Student: The target is a DUF2203 family protein from a Chloroflexota bacterium.

Target sequence: MPAVDDPSEKLFDKAGADTLLPRLRTLIRSLQEVAASGPAFEGRERLAHAGRSNGSPDAAASVFRAAAEIQAVLEKIAGTGAILRDLATGLCDFPAVREGRPVYLCWRLGEDEVGWWHPRDTGVAGREPL

Starting nanobody sequence: QVQLQESGGGLVQPGGSLRLSCAASGSLFFASIVGWYRQVPGKERELVATISIDGSTNFADSARGRFTISRGNAKNTVYLQMNNLKPEDTAVYYCWSKIPGLPGYETWGQGTQVTVSS

Here is the predicted structure of the unmutated complex.
Amino acid sequence: MPAVDDPSEKLFDKAGADTLLPRLRTLIRSLQEVAASGPAFEGRERLAHAGRSNGSPDAAASVFRAAAEIQAVLEKIAGTGAILRDLATGLCDFPAVREGRPVYLCWRLGEDEVGWWHPRDTGVAGREPL
Amino acid sequence: QVQLQESGGGLVQPGGSLRLSCAASGSLFFASIVGWYRQVPGKERELVATISIDGSTNFADSARGRFTISRGNAKNTVYLQMNNLKPEDTAVYYCWSKIPGLPGYETWGQGTQVTVSS
């Protein structure tokens, strides 16, 4: 029998997901900070208005740095196997199997541990205690 | 979360031009890939053009050379300039946006009709 359908999706149990929380907290909070403090709208606005000009190097660099930083952090989160659902709350899902069925373990910023799960079709609103 | 609203559609003669605008709300627009899809009734939506966060653009073959896409200003806006329009460009045009790695941040507008009379 082949390895149980070893697709690209990493499966977690509670213990495995809990080991990621210190890193996820750091990554998500840094992402929230870049999103809140980015000069992005003004920088993109000036760049777009400049059109065919040489542009403003400081504004363009600021936008690219903020956007690149967002993408770098999102890639690191994706690399853990966790799925960030909502930036504001830090809601994360972890692919898992429960009683032979695919589910998500569920956690968000402010929770000390991964203590919840939900079916893959209901989201956080349907989550139940582990 | 991002909400998208299109404008600029209408009726135009073959060979004419239209400029579509898409206004986005939300703080993360600068980190989005944004673009335009179109749909003819009874067919699936098809990509027209995208513009990435670094300004790189991508076009469907049917649009290349005739359409341009740009983004910017303080209003979080993306534009599609459509030149040399043809009857086969008749469709509902939808603004679209996503942030890779944030699945809940893929968003569609409600669409604007473009009609090219033959």

All structures and shifts in binding here are computed predictions, and none is confirmed by measurement.

The first trial makes I53L, P100S and P103E in the binder. I53 rests on target A67, P100 grazes target Q71 and L74, and P103 sits against target I83. What happens?

Tutor: Predicted binding is greatly reduced, so the starting design remains the running best. No reliable pose emerges to show new contacts. A charged glutamate may suit the nonpolar I83 poorly, but the three substitutions cannot be separated.

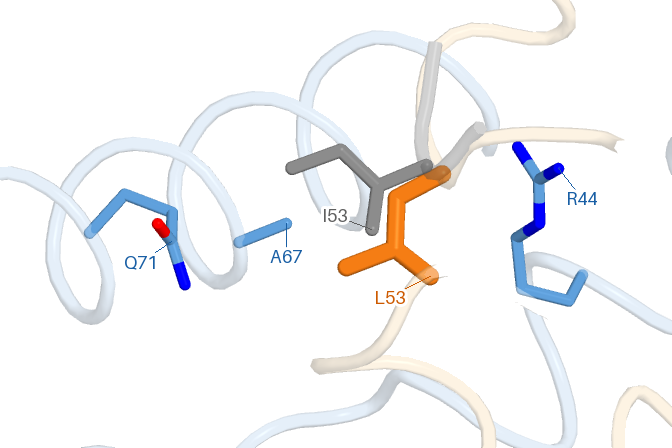
I53L near target R44, A67 and Q71, with the old side chain gray, the new one orange and target residues blue. Here and below, any dashes link polar atoms that lie close in one sampled model; some don't hold up in repeat predictions, and the text doesn't count them.

Student: Next come S27R and F30Y in the binder's CDR1 loop and G101N in CDR3. S27 has no stable partner, F30 lies against target A66, A67 and I70, and G101 brushes target L74 and L84.

Tutor: This variant is more likely to bind, by the model, and becomes the running best. Y30 meets target V63, A66 and A67, N101 rests on target L74 and A78, and binder I53 gains target Q71. R27 has no steady contact. Asparagine may fill space that glycine leaves empty, though no single substitution can take the credit.

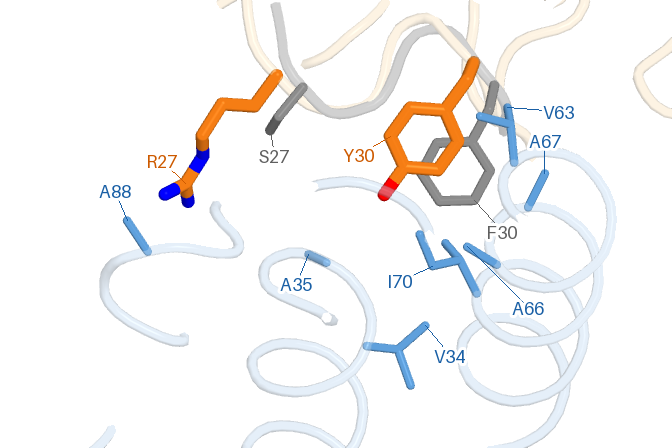
F30Y and S27R with target V34, A35, V63, A66, A67, I70 and A88.

Student: What about L102Y alone? This CDR3 leucine contacts target L74 and L84.

Tutor: Predicted binding is improved, and Y102 is carried forward. It keeps both partners, adds target D86 and L87, and hydrogen bonds to the L87 backbone. Binder Q1 also gains a hydrogen bond to target D86. Tyrosine probably suits this site because its ring preserves nonpolar packing while its hydroxyl can reach a polar backbone group.

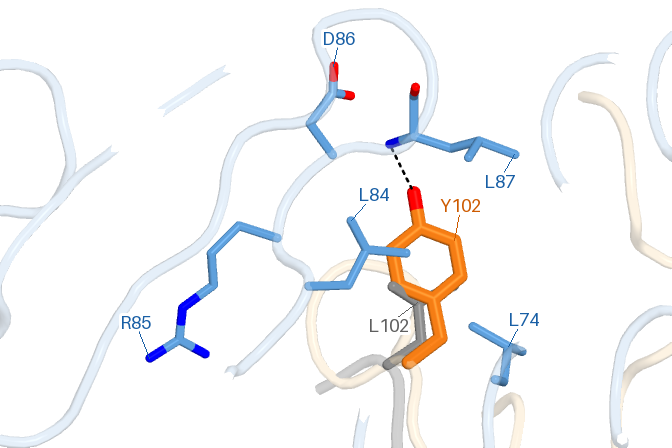
L102Y among target L74, L84, R85, D86 and L87.

Student: And L28M, P100G and Y102F? L28 touches target A35 and I70, P100 skims target Q71 and L74, and Y102 has the contacts just described.

Tutor: The combination is computed to be strongly unfavorable, with no dependable pose. Phenylalanine lacks the hydroxyl and glycine loosens a loop, so either could contribute.

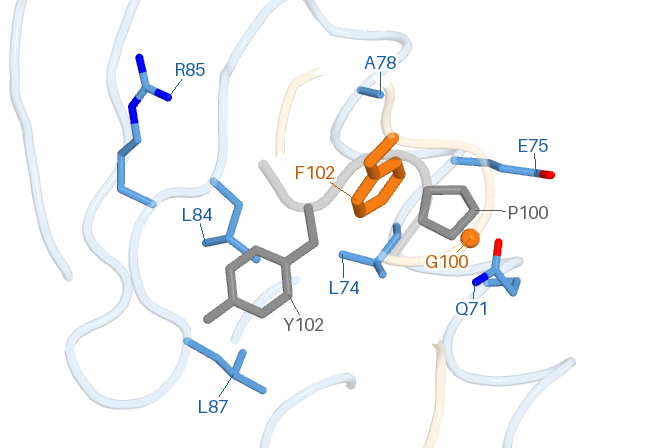
Y102F and P100G beside target Q71, L74, E75, A78, L84, R85 and L87.

Student: How do A31P, I53N and Y102G fare? A31 sits on target A67 and I70, I53 in CDR2 now only grazes target F64 and A67, and Y102 bonds to target L87.

Tutor: By the model, the variant is far less likely to bind. Its placement is uncertain, but glycine removes the whole tyrosine side chain, plausibly a major loss.

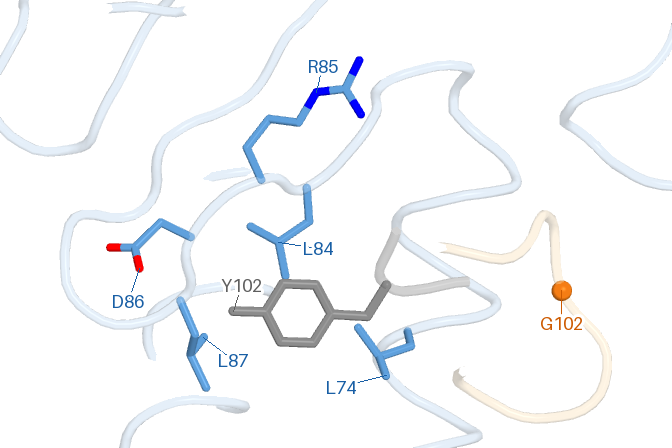
Y102G with target L74, L84, R85, D86 and L87.

Student: Then D54N, P103S and G104I. D54 lightly touches target F64, P103 leans on target I83, and G104 brushes target L84 and R85.

Tutor: Predicted binding is sharply reduced, and the new contacts are unresolved. Replacing neighboring proline and glycine residues may reshape CDR3 just beside Y102.

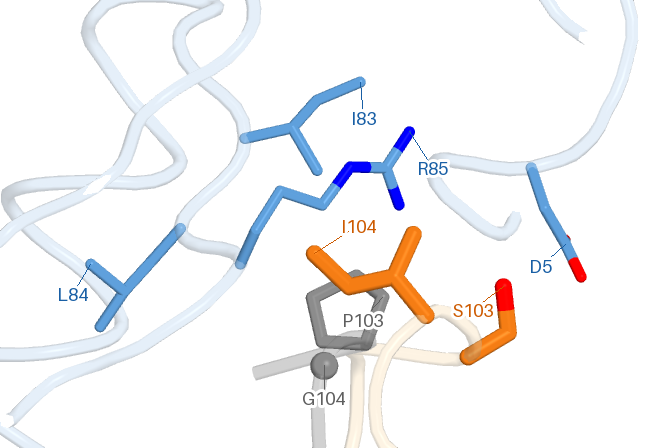
G104I and P103S near target D5, I83, L84 and R85.

Student: What of Y30V, P100Y and Y102Q? In the running best, Y30 contacts target P39, A40, V63, A66 and A67, P100 skims target Q71 and L74, and Y102 covers target L74, L84, D86 and L87.

Tutor: They are computed to be highly unfavorable together. No trustworthy pose results, perhaps because both well-packed rings are lost at once.

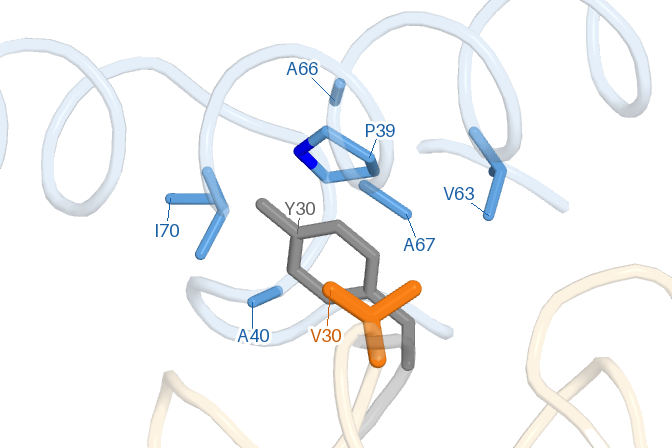
Y30V with target P39, A40, V63, A66, A67 and I70.

Student: Suppose the only substitution is Y30F, at the tyrosine spanning target P39, A40, V63, A66 and A67?

Tutor: Predicted binding is greatly reduced, with no convincing pose. Only the hydroxyl is removed, so it appears to matter in this background, although no hydrogen bond from Y30 explains why.

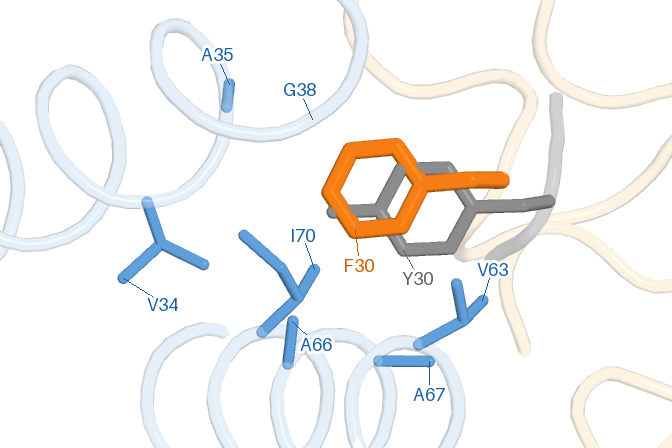
Y30F among target V34, A35, G38, V63, A66, A67 and I70.

Student: And P100K alone, where proline makes only glancing contact with target Q71 and L74?

Tutor: That design is much less likely to bind, by the model, and cannot be placed reliably. Such light contacts hardly account for it. Proline's rigidity may help hold CDR3 in shape in this design.

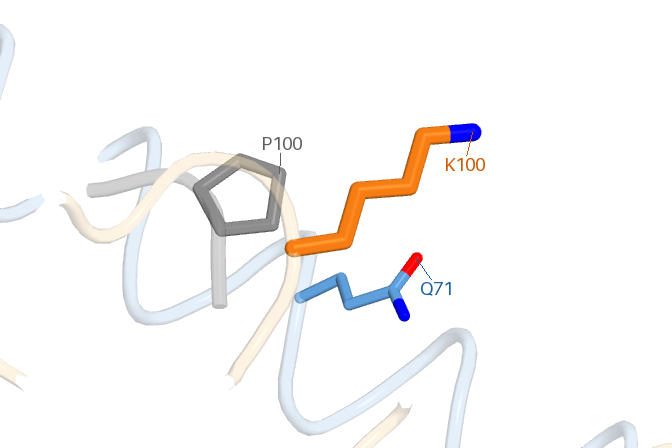
P100K beside target Q71.

Student: Next are R27S, P100L and N101Y. R27 now rests on target F41, P100 grazes target Q71 and L74, and N101 meets target L74 and A78.

Tutor: The set is computed to be very unfavorable, leaving no clear pose. Tyrosine may be too bulky against the target helix, though losing the proline or arginine could also matter.

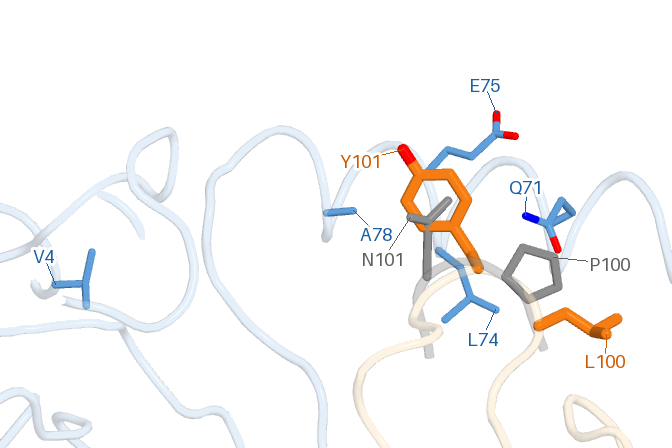
N101Y and P100L near target V4, Q71, L74, E75 and A78.

Student: What about A31G, I53L and N101K? A31 contacts target A67 and I70, I53 brushes target F64 and A67, and N101 lies on target L74 and A78.

Tutor: Predicted binding is reduced by a wide margin, and the arrangement is uncertain. Glycine gives up a packing methyl group and lysine brings charge to a nonpolar patch, both possible costs.

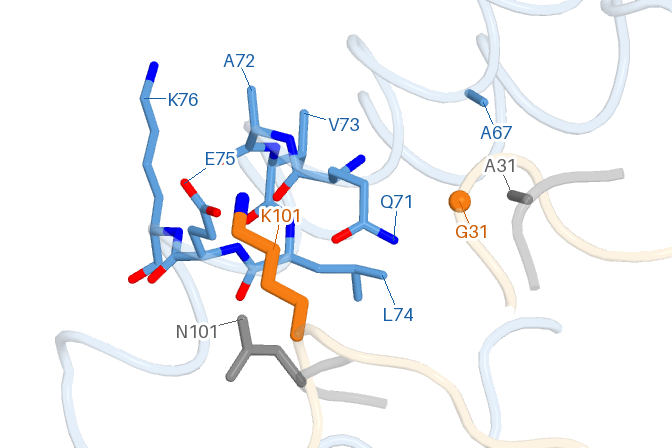
N101K and A31G with target A67, Q71, A72, V73, L74, E75 and K76.

Student: How about Y30V, A31P and Y102L? Y30 and A31 sit on the target helix around A67, while Y102 reaches the backbone of target L87.

Tutor: The model makes this variant far less likely to bind and offers no firm pose. Leucine undoes the earlier gain at 102, and valine and proline may further disturb CDR1.

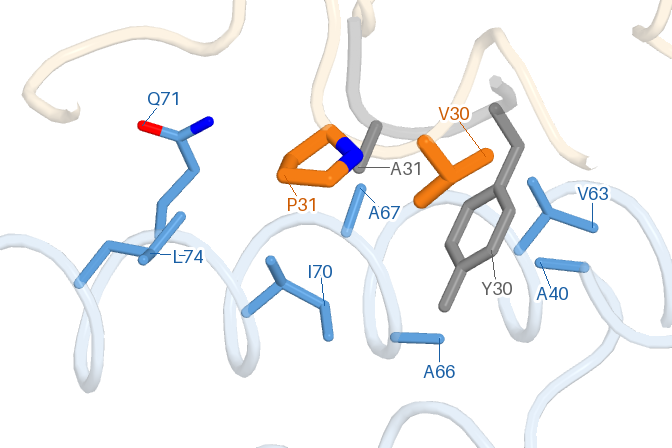
Y30V and A31P beside target A40, V63, A66, A67, I70, Q71 and L74.

Student: And Y30N, I99S and P100Y? Y30 covers the patch around target V63 and A66, while I99 and P100 just touch target Q71 and L74.

Tutor: These are computed to be strongly unfavorable, without a reliable structure. A small polar asparagine probably replaces the ring poorly, but the CDR3 substitutions may share the blame.

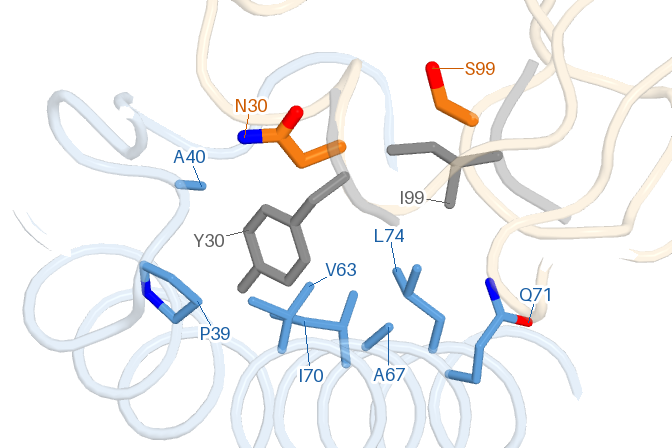
Y30N and I99S with target P39, A40, V63, A67, I70, Q71 and L74.

Student: What does G104D do by itself? The glycine scarcely reaches target L84 and R85.

Tutor: Predicted binding is greatly reduced. Aspartate might seem a natural partner for target R85, but no credible pose supports that pairing. The loop may need glycine's small size or backbone freedom.

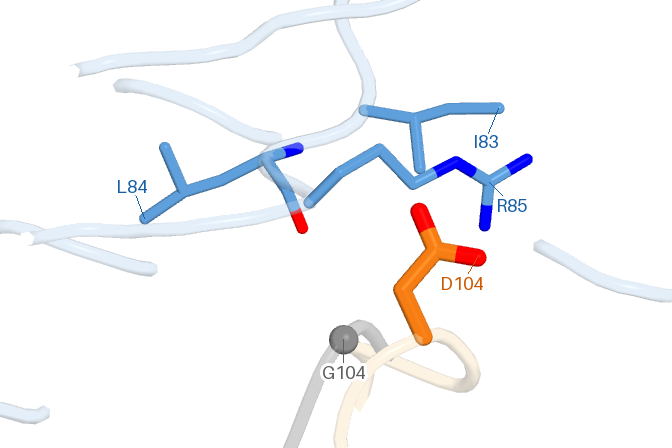
G104D near target I83, L84 and R85.

Student: Now Y30F, I53W and P100K. Y30 contacts target P39, A40, V63, A66 and A67, I53 grazes target F64 and A67, and P100 skims target Q71 and L74.

Tutor: The combination is computed to be favorable, and all three enter the running best. W53 lies against target F64, A67, A68 and Q71, F30 covers target V63, A66, A67 and I70, and K100 stays peripheral. Binder R27 gains target P39, and the backbone of binder A31 hydrogen bonds to target Q71, while binder Q1 loses its bond to target D86.

Y30F and P100K are each unfavorable alone, so the likeliest reading is that tryptophan's broad ring anchors the binder on the helix enough to accommodate them. I53W is not tried alone, however.

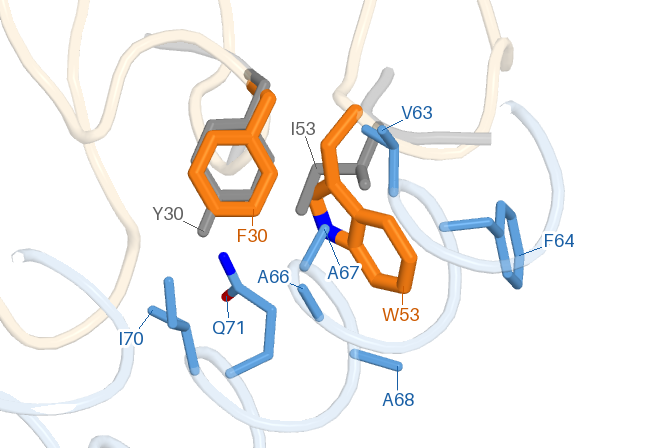
Y30F and I53W among target V63, F64, A66, A67, A68, I70 and Q71.

Student: What follows from F30L, W53T and P103I? F30 and W53 hold those helix contacts, and P103 rests on target I83.

Tutor: Predicted binding is steeply reduced. L30 keeps only target A67, T53 merely brushes target Q71, and I103 grazes target L84 and R85. Binder A31 loses its packing on target A67 and its bond to Q71. Binder R27 gains hydrogen bonds to the backbone of target V34 and S37, apparently too little to replace the lost packing.

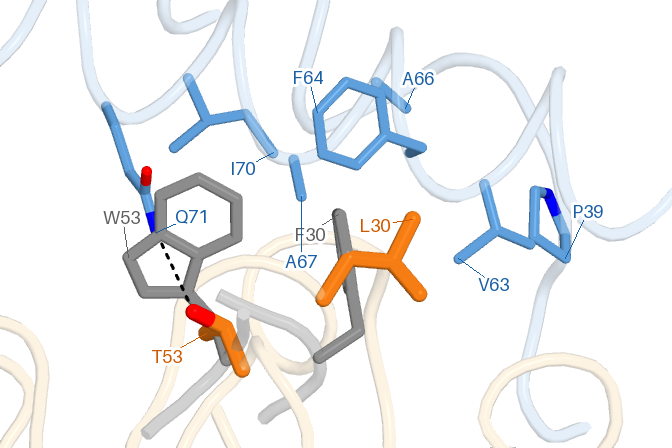
F30L and W53T with target P39, V63, F64, A66, A67, I70 and Q71.

Student: And L28F, Y102L and G104A? L28 touches target A35, Y102 spans target L74 and L84 through L87, and G104 skims target L84 and R85.

Tutor: This design is much less likely to bind, by the model. F28 adds target L87 and A104 just touches target R85, but L102 retains only target L74 and L84 and has no backbone bond. That loss probably contributes, as it mirrors the gain from L102Y.

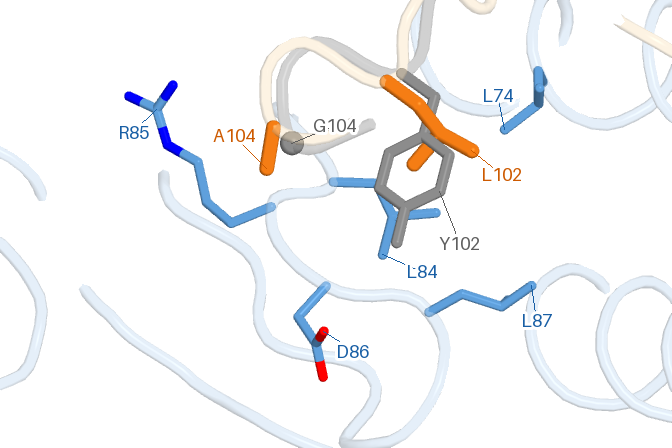
Y102L and G104A beside target L74, L84, R85, D86 and L87.

Student: What about F30L, D54R and Y102R? F30 covers target V63, A66, A67 and I70, D54 brushes target F64, and Y102 bonds to target L87.

Tutor: They are computed to be very unfavorable, and no dependable pose remains. Losing both rings is a plausible cause, though the added positive charges could matter too.

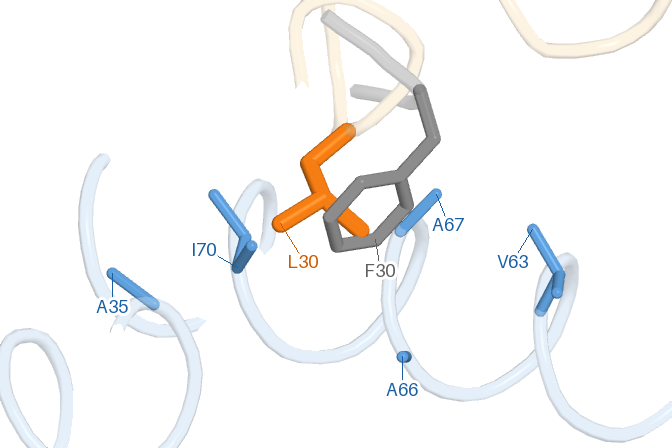
F30L near target A35, V63, A66, A67 and I70.

Student: Which design is best overall?

Tutor: The one carrying S27R, I53W, P100K, G101N and L102Y, with position 30 back at phenylalanine. By the model, it is far more likely to bind than the start, and its interface is predicted with confidence.

Final sequence: QVQLQESGGGLVQPGGSLRLSCAASGRLFFASIVGWYRQVPGKERELVATISWDGSTNFADSARGRFTISRGNAKNTVYLQMNNLKPEDTAVYYCWSKIKNYPGYETWGQGTQVTVSS

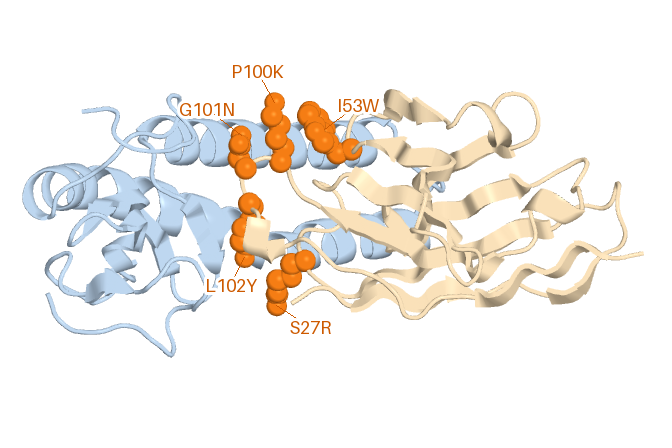
The final complex, with the target pale blue, the binder pale orange and side chains that differ from the start as orange spheres.

Student: So what does this target want from a binder?

Tutor: The predictions favor aromatic side chains on two largely nonpolar patches. On the target helix from V63 to Q71, they favor tryptophan at binder position 53, a small alanine at 31 and a ring at 30. Tyrosine is preferred at 30 alongside I53, while phenylalanine serves alongside W53 and K100. On the patch around target L74 and L84 to L87, they favor tyrosine at binder 102, which combines packing with a backbone hydrogen bond and is the clearest single gain.

Around these anchors, binder R27 bonds to the backbone of target A36, and binder L28, N101 and P103 rest on target A35, A78 and I83, respectively. The predictions argue against nonaromatic residues at binder 30 or 102, shrinking W53, and replacing P103 or G104, especially with G104D, although most of that evidence comes from combined substitutions.